# Mutational analysis of a nanobody designed against phosphoglycolate phosphatase

The target was a phosphoglycolate phosphatase from Verrucomicrobiota.

Target sequence: MPNNSYQLPSAVLWDMDGTLIDQTAGIIRCFADVITQFGKGTPDPMEIRRSMGGTMRHTMGLFIDQSQIDEACVAFRARFPEIMFEGLIILPGALELIKALHQAGIPQGILTNKHGPTARTVSAHCGFDQYIPVCIGNTDTEWNKPQAELTHFAREQIGAEIEGTLYIGDSPTDASTALNAHLTAYGVSTGAHSCAELKQAGATEAFNSLEDLIRFWKL

Starting nanobody (numbered sequentially along the chain): EVQLVESGGGLVQPGGSLRLSCAASGFTFRHYIMSWVRQAPGKGLEWVSYIWLGGDDKNYADSVKGRFTISRDNSKNTLYLQMNSLRAEDTASYYCARINLANMKPDVWGQGTLVTVSS

Modelled complex:
Amino acid sequence: MPNNSYQLPSAVLWDMDGTLIDQTAGIIRCFADVITQFGKGTPDPMEIRRSMGGTMRHTMGLFIDQSQIDEACVAFRARFPEIMFEGLIILPGALELIKALHQAGIPQGILTNKHGPTARTVSAHCGFDQYIPVCIGNTDTEWNKPQAELTHFAREQIGAEIEGTLYIGDSPTDASTALNAHLTAYGVSTGAHSCAELKQAGATEAFNSLEDLIRFWKL
Amino acid sequence: EVQLVESGGGLVQPGGSLRLSCAASGFTFRHYIMSWVRQAPGKGLEWVSYIWLGGDDKNYADSVKGRFTISRDNSKNTLYLQMNSLRAEDTASYYCARINLANMKPDVWGQGTLVTVSS
Repeated sequence: MPNNSYQLPSAVLWDMDGTLIDQTAGIIRCFADVITQFGKGTPDPMEIRRSMGGTMRHTMGLFIDQSQIDEACVAFRARFPEIMFEGLIILPGALELIKALHQAGIPQGILTNKHGPTARTVSAHCGFDQYIPVCIGNTDTEWNKPQAELTHFAREQIGAEIEGTLYIGDSPTDASTALNAHLTAYGVSTGAHSCAELKQAGATEAFNSLEDLIRFWKL
Repeated sequence: EVQLVESGGGLVQPGGSLRLSCAASGFTFRHYIMSWVRQAPGKGLEWVSYIWLGGDDKNYADSVKGRFTISRDNSKNTLYLQMNSLRAEDTASYYCARINLANMKPDVWGQGTLVTVSS
């Protein structure tokens, strides 16, 4: 009997951070550089890492005087483009899977809450833009994930129908991004959440890596 | 009907300024990348600038960086090009173009507006 559990999707929308890439090292380096620039010594990278669940301002506030936080955030935004690719990891299987889906004629788009211009610069650096021309991030529209309007806008830009379109990400917000727009969600545990947590959040399937997803699709 | 209509061209002396406008109609303006393209007499098309949907991502040809500023008003469906410190080599017909996000190619063009920079 045929087994359809591995059927390829009709289209894919991708999250970026924690799904296609890991940029944590560059972000930590940029914070450390700015903190040092403001005369606050050489910070412990792990202290920075532990604080990164919040905003840039929150992390800066742990090290920088309150009166200087705005200036430090400006310095961060000026510094980050110079070093943002240092230690950047293309997650295992990401580029291989993107290429395989492209070769199969499957439309793809990147849909991220990462700042749109930054996301496109990272996409070009990683070579994703050769296969995925549509890359939509924060400030590109009036919406943010998990708003269904954003997901439908992105789906329409890649010419995808609702049926058969997947959103693939690493967080409960990614599951909501798919489900609010009536798309199917797949999860990867390459971010901060387990496969169990992603399934509980509404992912139909969850994998430990994109390499496992490649095997699941027999690509 | 999808239309782009440019205005604001004319004759200006070197070092002068002009502001071009492009009025868009018949489509959801804020959902498209918009661009300015120019064609100098006897030359091919030269990309000048583009601006993304929300207006935060702007890019310029090296030949105009620091002198030209692209902007958009999504509430008025209007694209702008502020041209400062104009030079004789900026003489061209300037076209407004709508860019298809999926393939990054122009899919609608305006009729153009002539800018002449001459003593």

All structures and outcomes described here are computational predictions, and none has been tested experimentally.

## 1. Mutant D56G

After the D56G mutation in CDR2, the nanobody was predicted to bind more loosely than the starting design. Asp56 had formed a hydrogen bond with Thr139, in a loop of the target, whereas Gly56 only grazed the target's Pro117. Glycine has no side chain to accept that bond and also makes the backbone more flexible, either of which could explain the loss. The starting design remained the parent sequence.

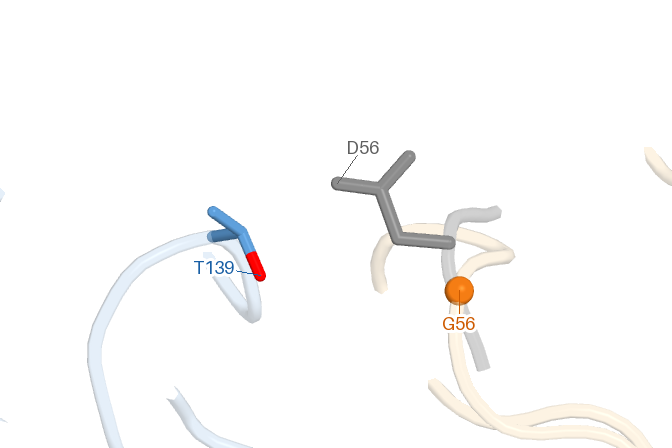
D56G beside the target's Thr139, with the old side chain in gray, the new in orange and target residues in blue, as in all close-ups. Here and below, any dashes link polar atoms that lie close in one sampled model; a bond that most other predictions lack is treated as absent in the text.

## 2. Mutant W52E

Next to the parent sequence, the W52E mutant was predicted to bind far worse. Trp52, in CDR2, had rested against Arg120 on a target helix. Glutamate might seem a natural partner for arginine, but the mutant could not be placed reliably on the target. This suggested that the broad indole ring offered something a negative charge could not replace. The mutation was discarded.

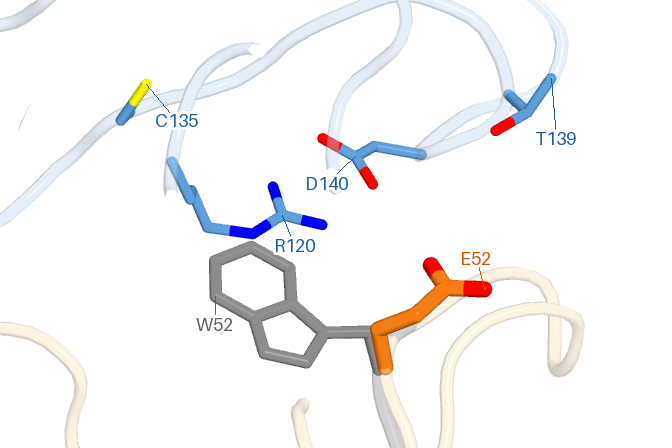
W52E, laid onto the earlier design's pose, with the target's Arg120, Cys135, Thr139 and Asp140.

## 3. Mutant G54L/I99V

The combination of G54L in CDR2 and I99V in CDR3 was computed to give a better binder. Gly54 had only brushed the target's Thr139 and Asp140, while Leu54 lay against Asp140 and Thr141. The nanobody's Asp56 also gained packing with Thr139. Position 99 made no lasting contact as either isoleucine or valine.

Added surface against the target loop was a plausible explanation, since even polar residues offer carbon atoms for a leucine to cover. Neither mutation was tested alone, however, so the gain belonged to the pair. Both entered the parent sequence.

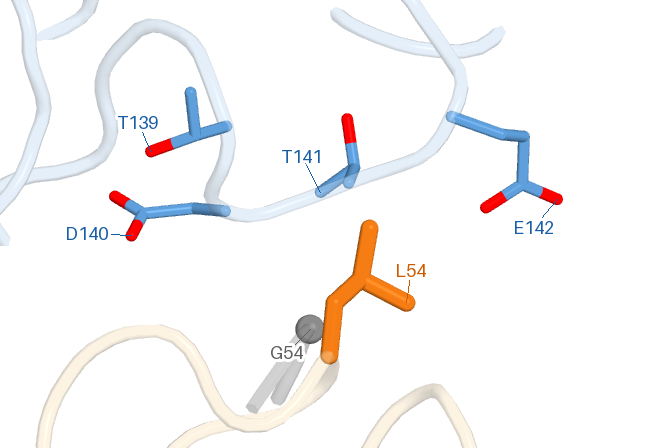
G54L with the target's Thr139, Asp140, Thr141 and Glu142.

## 4. Mutant A102I

With A102I in CDR3, predicted binding weakened. Ala102 had sat lightly against the target's Pro133, Val134 and Gln157, and Ile102 made firmer contact with Val134 and Ile158. Such hydrophobic pairing would ordinarily seem favorable, so the contacts did not explain the result. Alanine was retained.

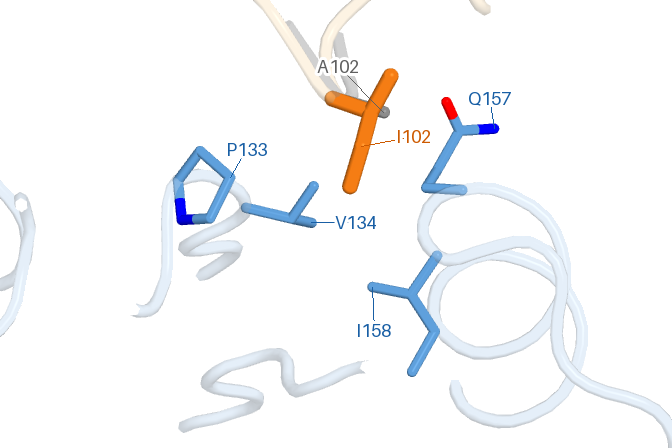
A102I with the target's Pro133, Val134, Gln157 and Ile158.

## 5. Mutant W52F

Compared with the parent sequence, W52F was expected to bind less well. In this background the nanobody's Trp52 lay against both Arg120 and Asp140 of the target, and Phe52 kept the same partners. The smaller ring presumably covered them less fully, indicating that aromatic character alone was insufficient. Tryptophan stayed in place.

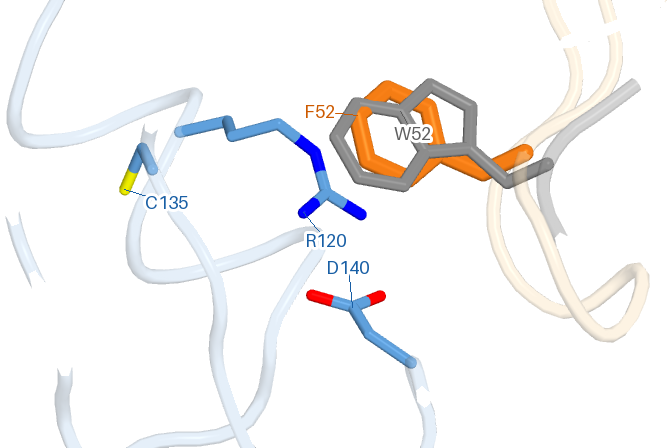
W52F with the target's Arg120, Cys135 and Asp140.

## 6. Mutant N100K

The CDR3 mutation N100K probably made a better binder, according to the predictions. Neither Asn100 nor Lys100 engaged the target persistently, and the neighboring Leu101 actually lost its contact with the target's Gln157. The contacts therefore did not account for the gain, although an effect on loop conformation or overall charge was conceivable. N100K was carried forward.

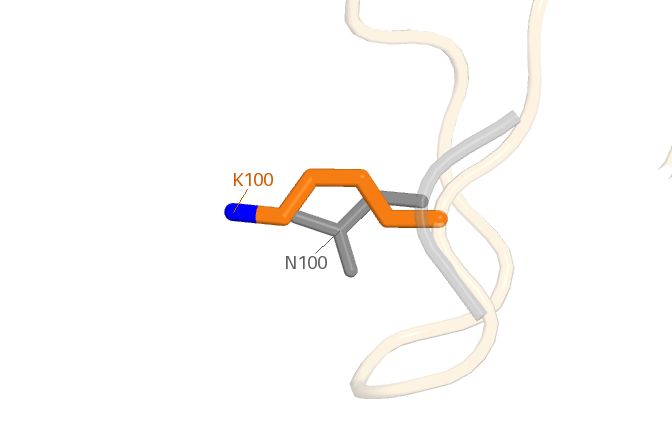
N100K, with no target residue close enough to be drawn.

## 7. Mutant R30Y/A102M

After R30Y in CDR1 and A102M in CDR3, the nanobody was predicted to bind more loosely. Arg30 had formed a salt bridge with Glu142 in the target loop, which Tyr30 replaced with a hydrogen bond. Met102 reached the target's Val134 and Ile158, as isoleucine had. Losing the charge pair may have been costly, but the two effects could not be separated. Neither mutation was kept.

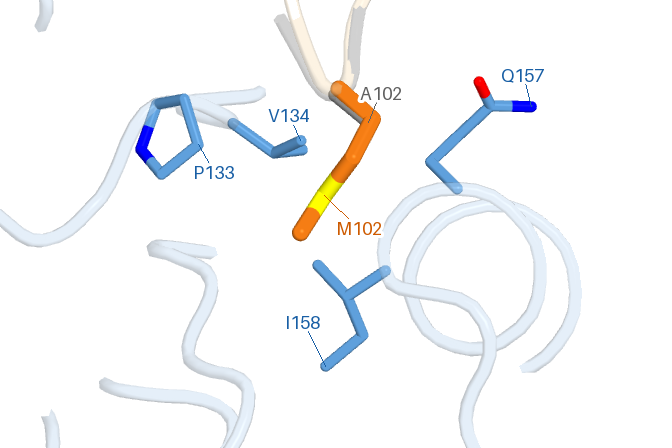
A102M with the target's Pro133, Val134, Gln157 and Ile158.

## 8. Mutant W52F in the Lys100 background

Against the updated parent sequence, W52F was again modelled as the weaker binder. Phe52 still met the target's Arg120 and Asp140. Elsewhere, the nanobody's Leu101 regained contact with Gln157, while Asp56 lost its packing with Thr139. The same result in a different background strengthened the inference that this site favored the larger indole ring, and Trp52 was retained.

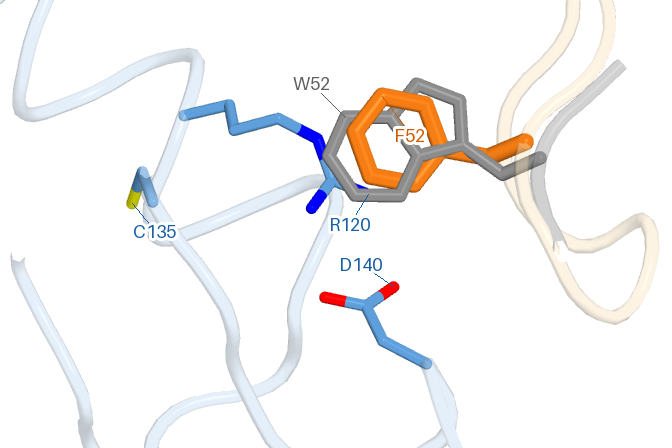
W52F in the Lys100 background, with the target's Arg120, Cys135 and Asp140.

## 9. Mutant A102L

A102L was predicted to be an essentially neutral change. Like alanine, Leu102 only skimmed the target's Pro133, Val134 and Gln157, and it added a faint contact with Ile158. The position could evidently accommodate a larger side chain, so size alone did not explain the isoleucine result, but no enlargement tried here brought a benefit. The parent sequence was unchanged.

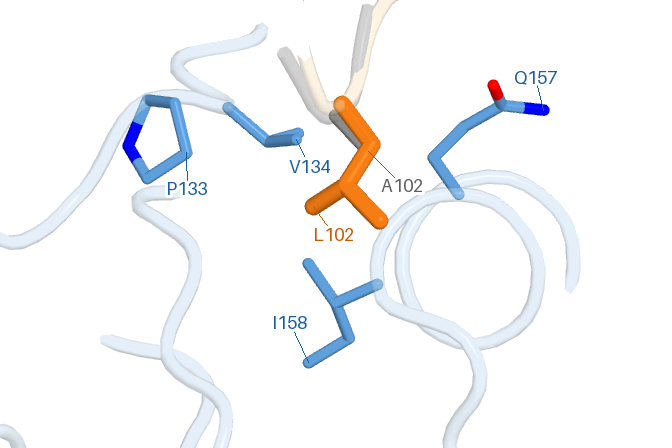
A102L with the target's Pro133, Val134, Gln157 and Ile158.

## 10. Mutant L53Y/L101I

Once L53Y in CDR2 was combined with L101I in CDR3, predicted binding became far weaker. Tyr53 preserved leucine's contact with the target's Phe153 and added a hydrogen bond to Gln157 on the same helix. Ile101 met Val134 and Gln157 but gave up Ile136, the strand residue that Leu101 had covered. The nanobody's Asp56 also lost its packing with Thr139.

The bulkier tyrosine or the β-branched isoleucine may have fitted this hydrophobic patch poorly. Whichever was responsible, the new hydrogen bond did not compensate, and both mutations were dropped.

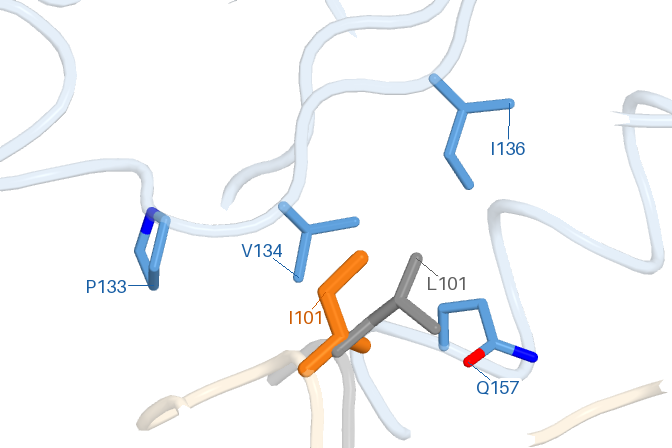
L101I with the target's Pro133, Val134, Ile136 and Gln157.

## 11. Mutant D57F

Relative to the parent sequence, D57F in CDR2 was computed to bind far worse. Asp57 had nestled against the target's Pro117 and formed a salt bridge with Arg120. With phenylalanine there, no dependable binding arrangement emerged. The mutation both removed the charge and added bulk, suggesting that this helix was better served by a compact acidic partner. Asp57 was kept.

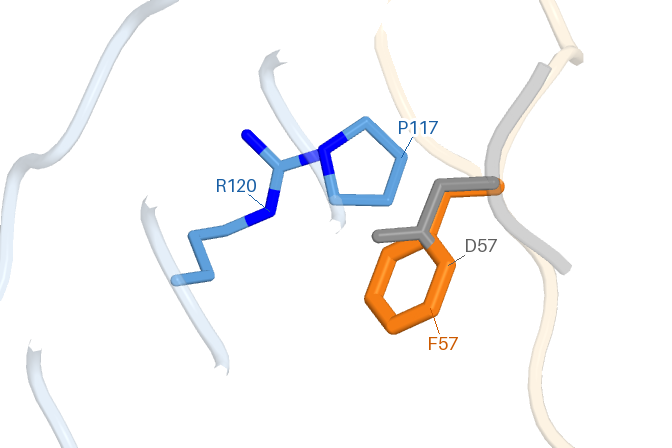
D57F with the target's Pro117 and Arg120.

## 12. Mutant W52Q

The predictions marked W52Q as a much poorer binder. Trp52's contacts with the target's Arg120 and Asp140 gave way to a complex whose geometry was uncertain. Because neutral glutamine fared as badly as glutamate, the missing ring was a likelier common cause than charge. The mutation was not adopted.

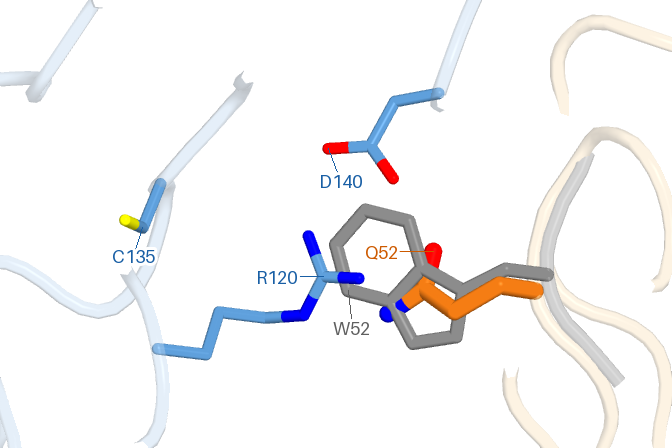
W52Q with the target's Arg120, Cys135 and Asp140.

## 13. Mutant L101M

After L101M in CDR3, the nanobody was predicted to bind more tightly. Leu101 had rested on the target's Ile136 alone. Met101 kept that contact and extended to Val134 on the same strand and to Phe153 and Gln157 on the adjacent helix. Its long, unbranched and flexible side chain probably followed this largely hydrophobic surface more closely than leucine could. L101M joined the parent sequence.

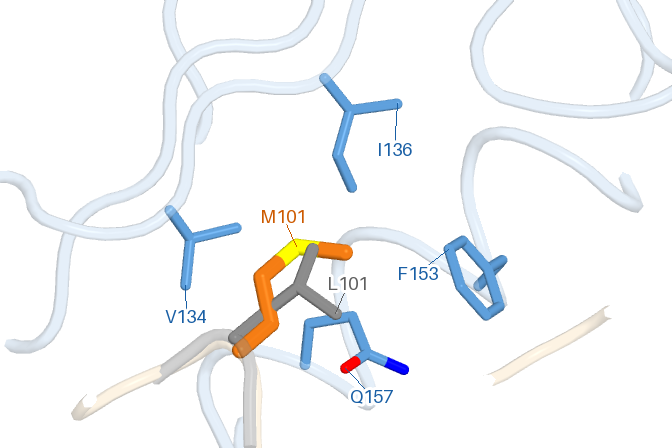
L101M with the target's Val134, Ile136, Phe153 and Gln157.

## 14. Mutant K105L

The K105L mutant and the parent sequence were expected to bind about equally well. This CDR3 position formed no consistent contact with the target as either lysine or leucine, which fitted its indifference to the exchange of a charged side chain for a hydrophobic one. Lys105 was left in place.

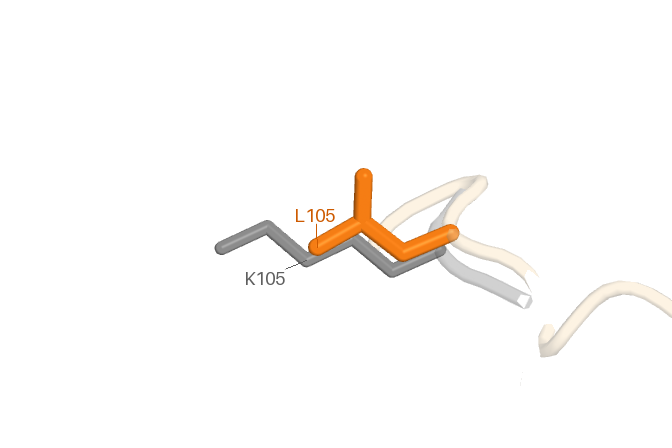
K105L, with no target residue near enough to be shown.

## 15. Mutant D56G/P106A

D56G in CDR2, together with P106A in CDR3, was probably neutral for predicted binding. Gly56 again gave up the hydrogen bond to the target's Thr139 and only grazed Pro117, while position 106 had no stable contact before or after. D56G alone had been unfavorable in the starting design. The interface may since have become less dependent on that bond, or P106A may have offset the loss, and the comparison could not distinguish these possibilities. Neither mutation was carried forward.

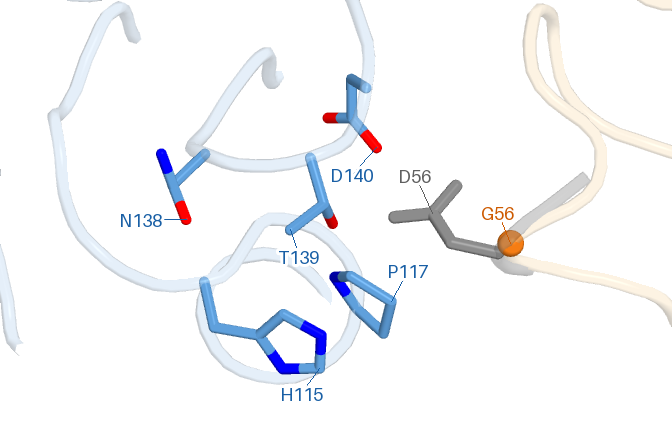
D56G with the target's His115, Pro117, Asn138, Thr139 and Asp140.

## 16. Mutant R30H/W52R

With R30H in CDR1 and W52R in CDR2, the nanobody was predicted to bind far more loosely. His30, shorter than arginine and mostly uncharged, kept only a glancing contact with the target's Glu142 in place of the salt bridge. Arg52 still lay against the target's Arg120, but it brought like charges together and lost tryptophan's contact with Asp140. Both changes plausibly contributed, in unknown proportions, and both were rejected.

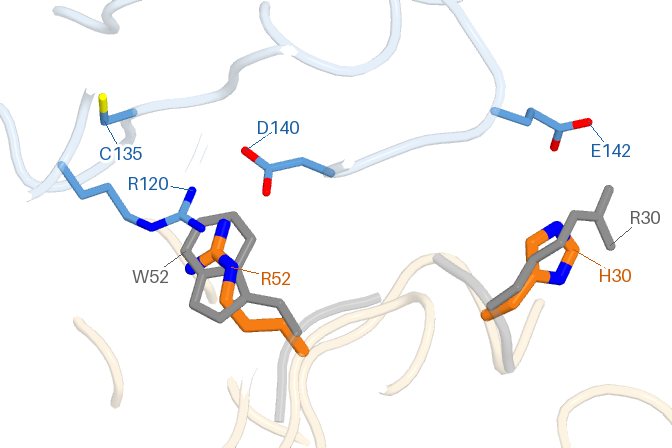
W52R and R30H with the target's Arg120, Cys135, Asp140 and Glu142.

## The final design and the preferences of the target

The best design overall carried G54L, I99V, N100K and L101M. It was predicted to bind far better than the starting nanobody, and its interface was modelled with confidence.

Final sequence: EVQLVESGGGLVQPGGSLRLSCAASGFTFRHYIMSWVRQAPGKGLEWVSYIWLLGDDKNYADSVKGRFTISRDNSKNTLYLQMNSLRAEDTASYYCARVKMANMKPDVWGQGTLVTVSS

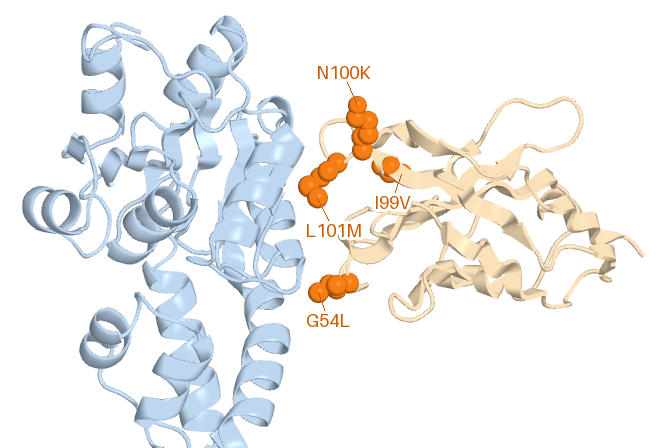
The final complex, with the target in pale blue, the nanobody in pale orange and the side chains that differ from the start as orange spheres.

At the target's Arg120, the predictions favored a large aromatic ring at nanobody position 52 and a small acid at position 57. Every replacement tried for Trp52 or Asp57 fared worse. Along the target loop, the favored design placed Leu54 against Asp140 and Thr141, paired Arg30 with Glu142 and hydrogen-bonded Asp56 to Thr139. Leu54 and Arg30 were never assessed in isolation, and the need for Asp56 varied with context.

On the target surface formed by Val134, Ile136, Phe153 and Gln157, the predictions favored a flexible hydrophobic side chain, methionine, at position 101. Nearby, the nanobody's Leu53 covered Phe153, and His31, which was never varied, lay against Trp143 and Phe153. Lysine was preferred to asparagine at position 100 despite making no lasting contact.

The changes to avoid, on these predictions, were smaller or charged residues at position 52, a bulky hydrophobic residue at position 57, and Tyr53 combined with Ile101. Enlarging Ala102 offered no advantage, and additional contacts did not by themselves imply tighter predicted binding.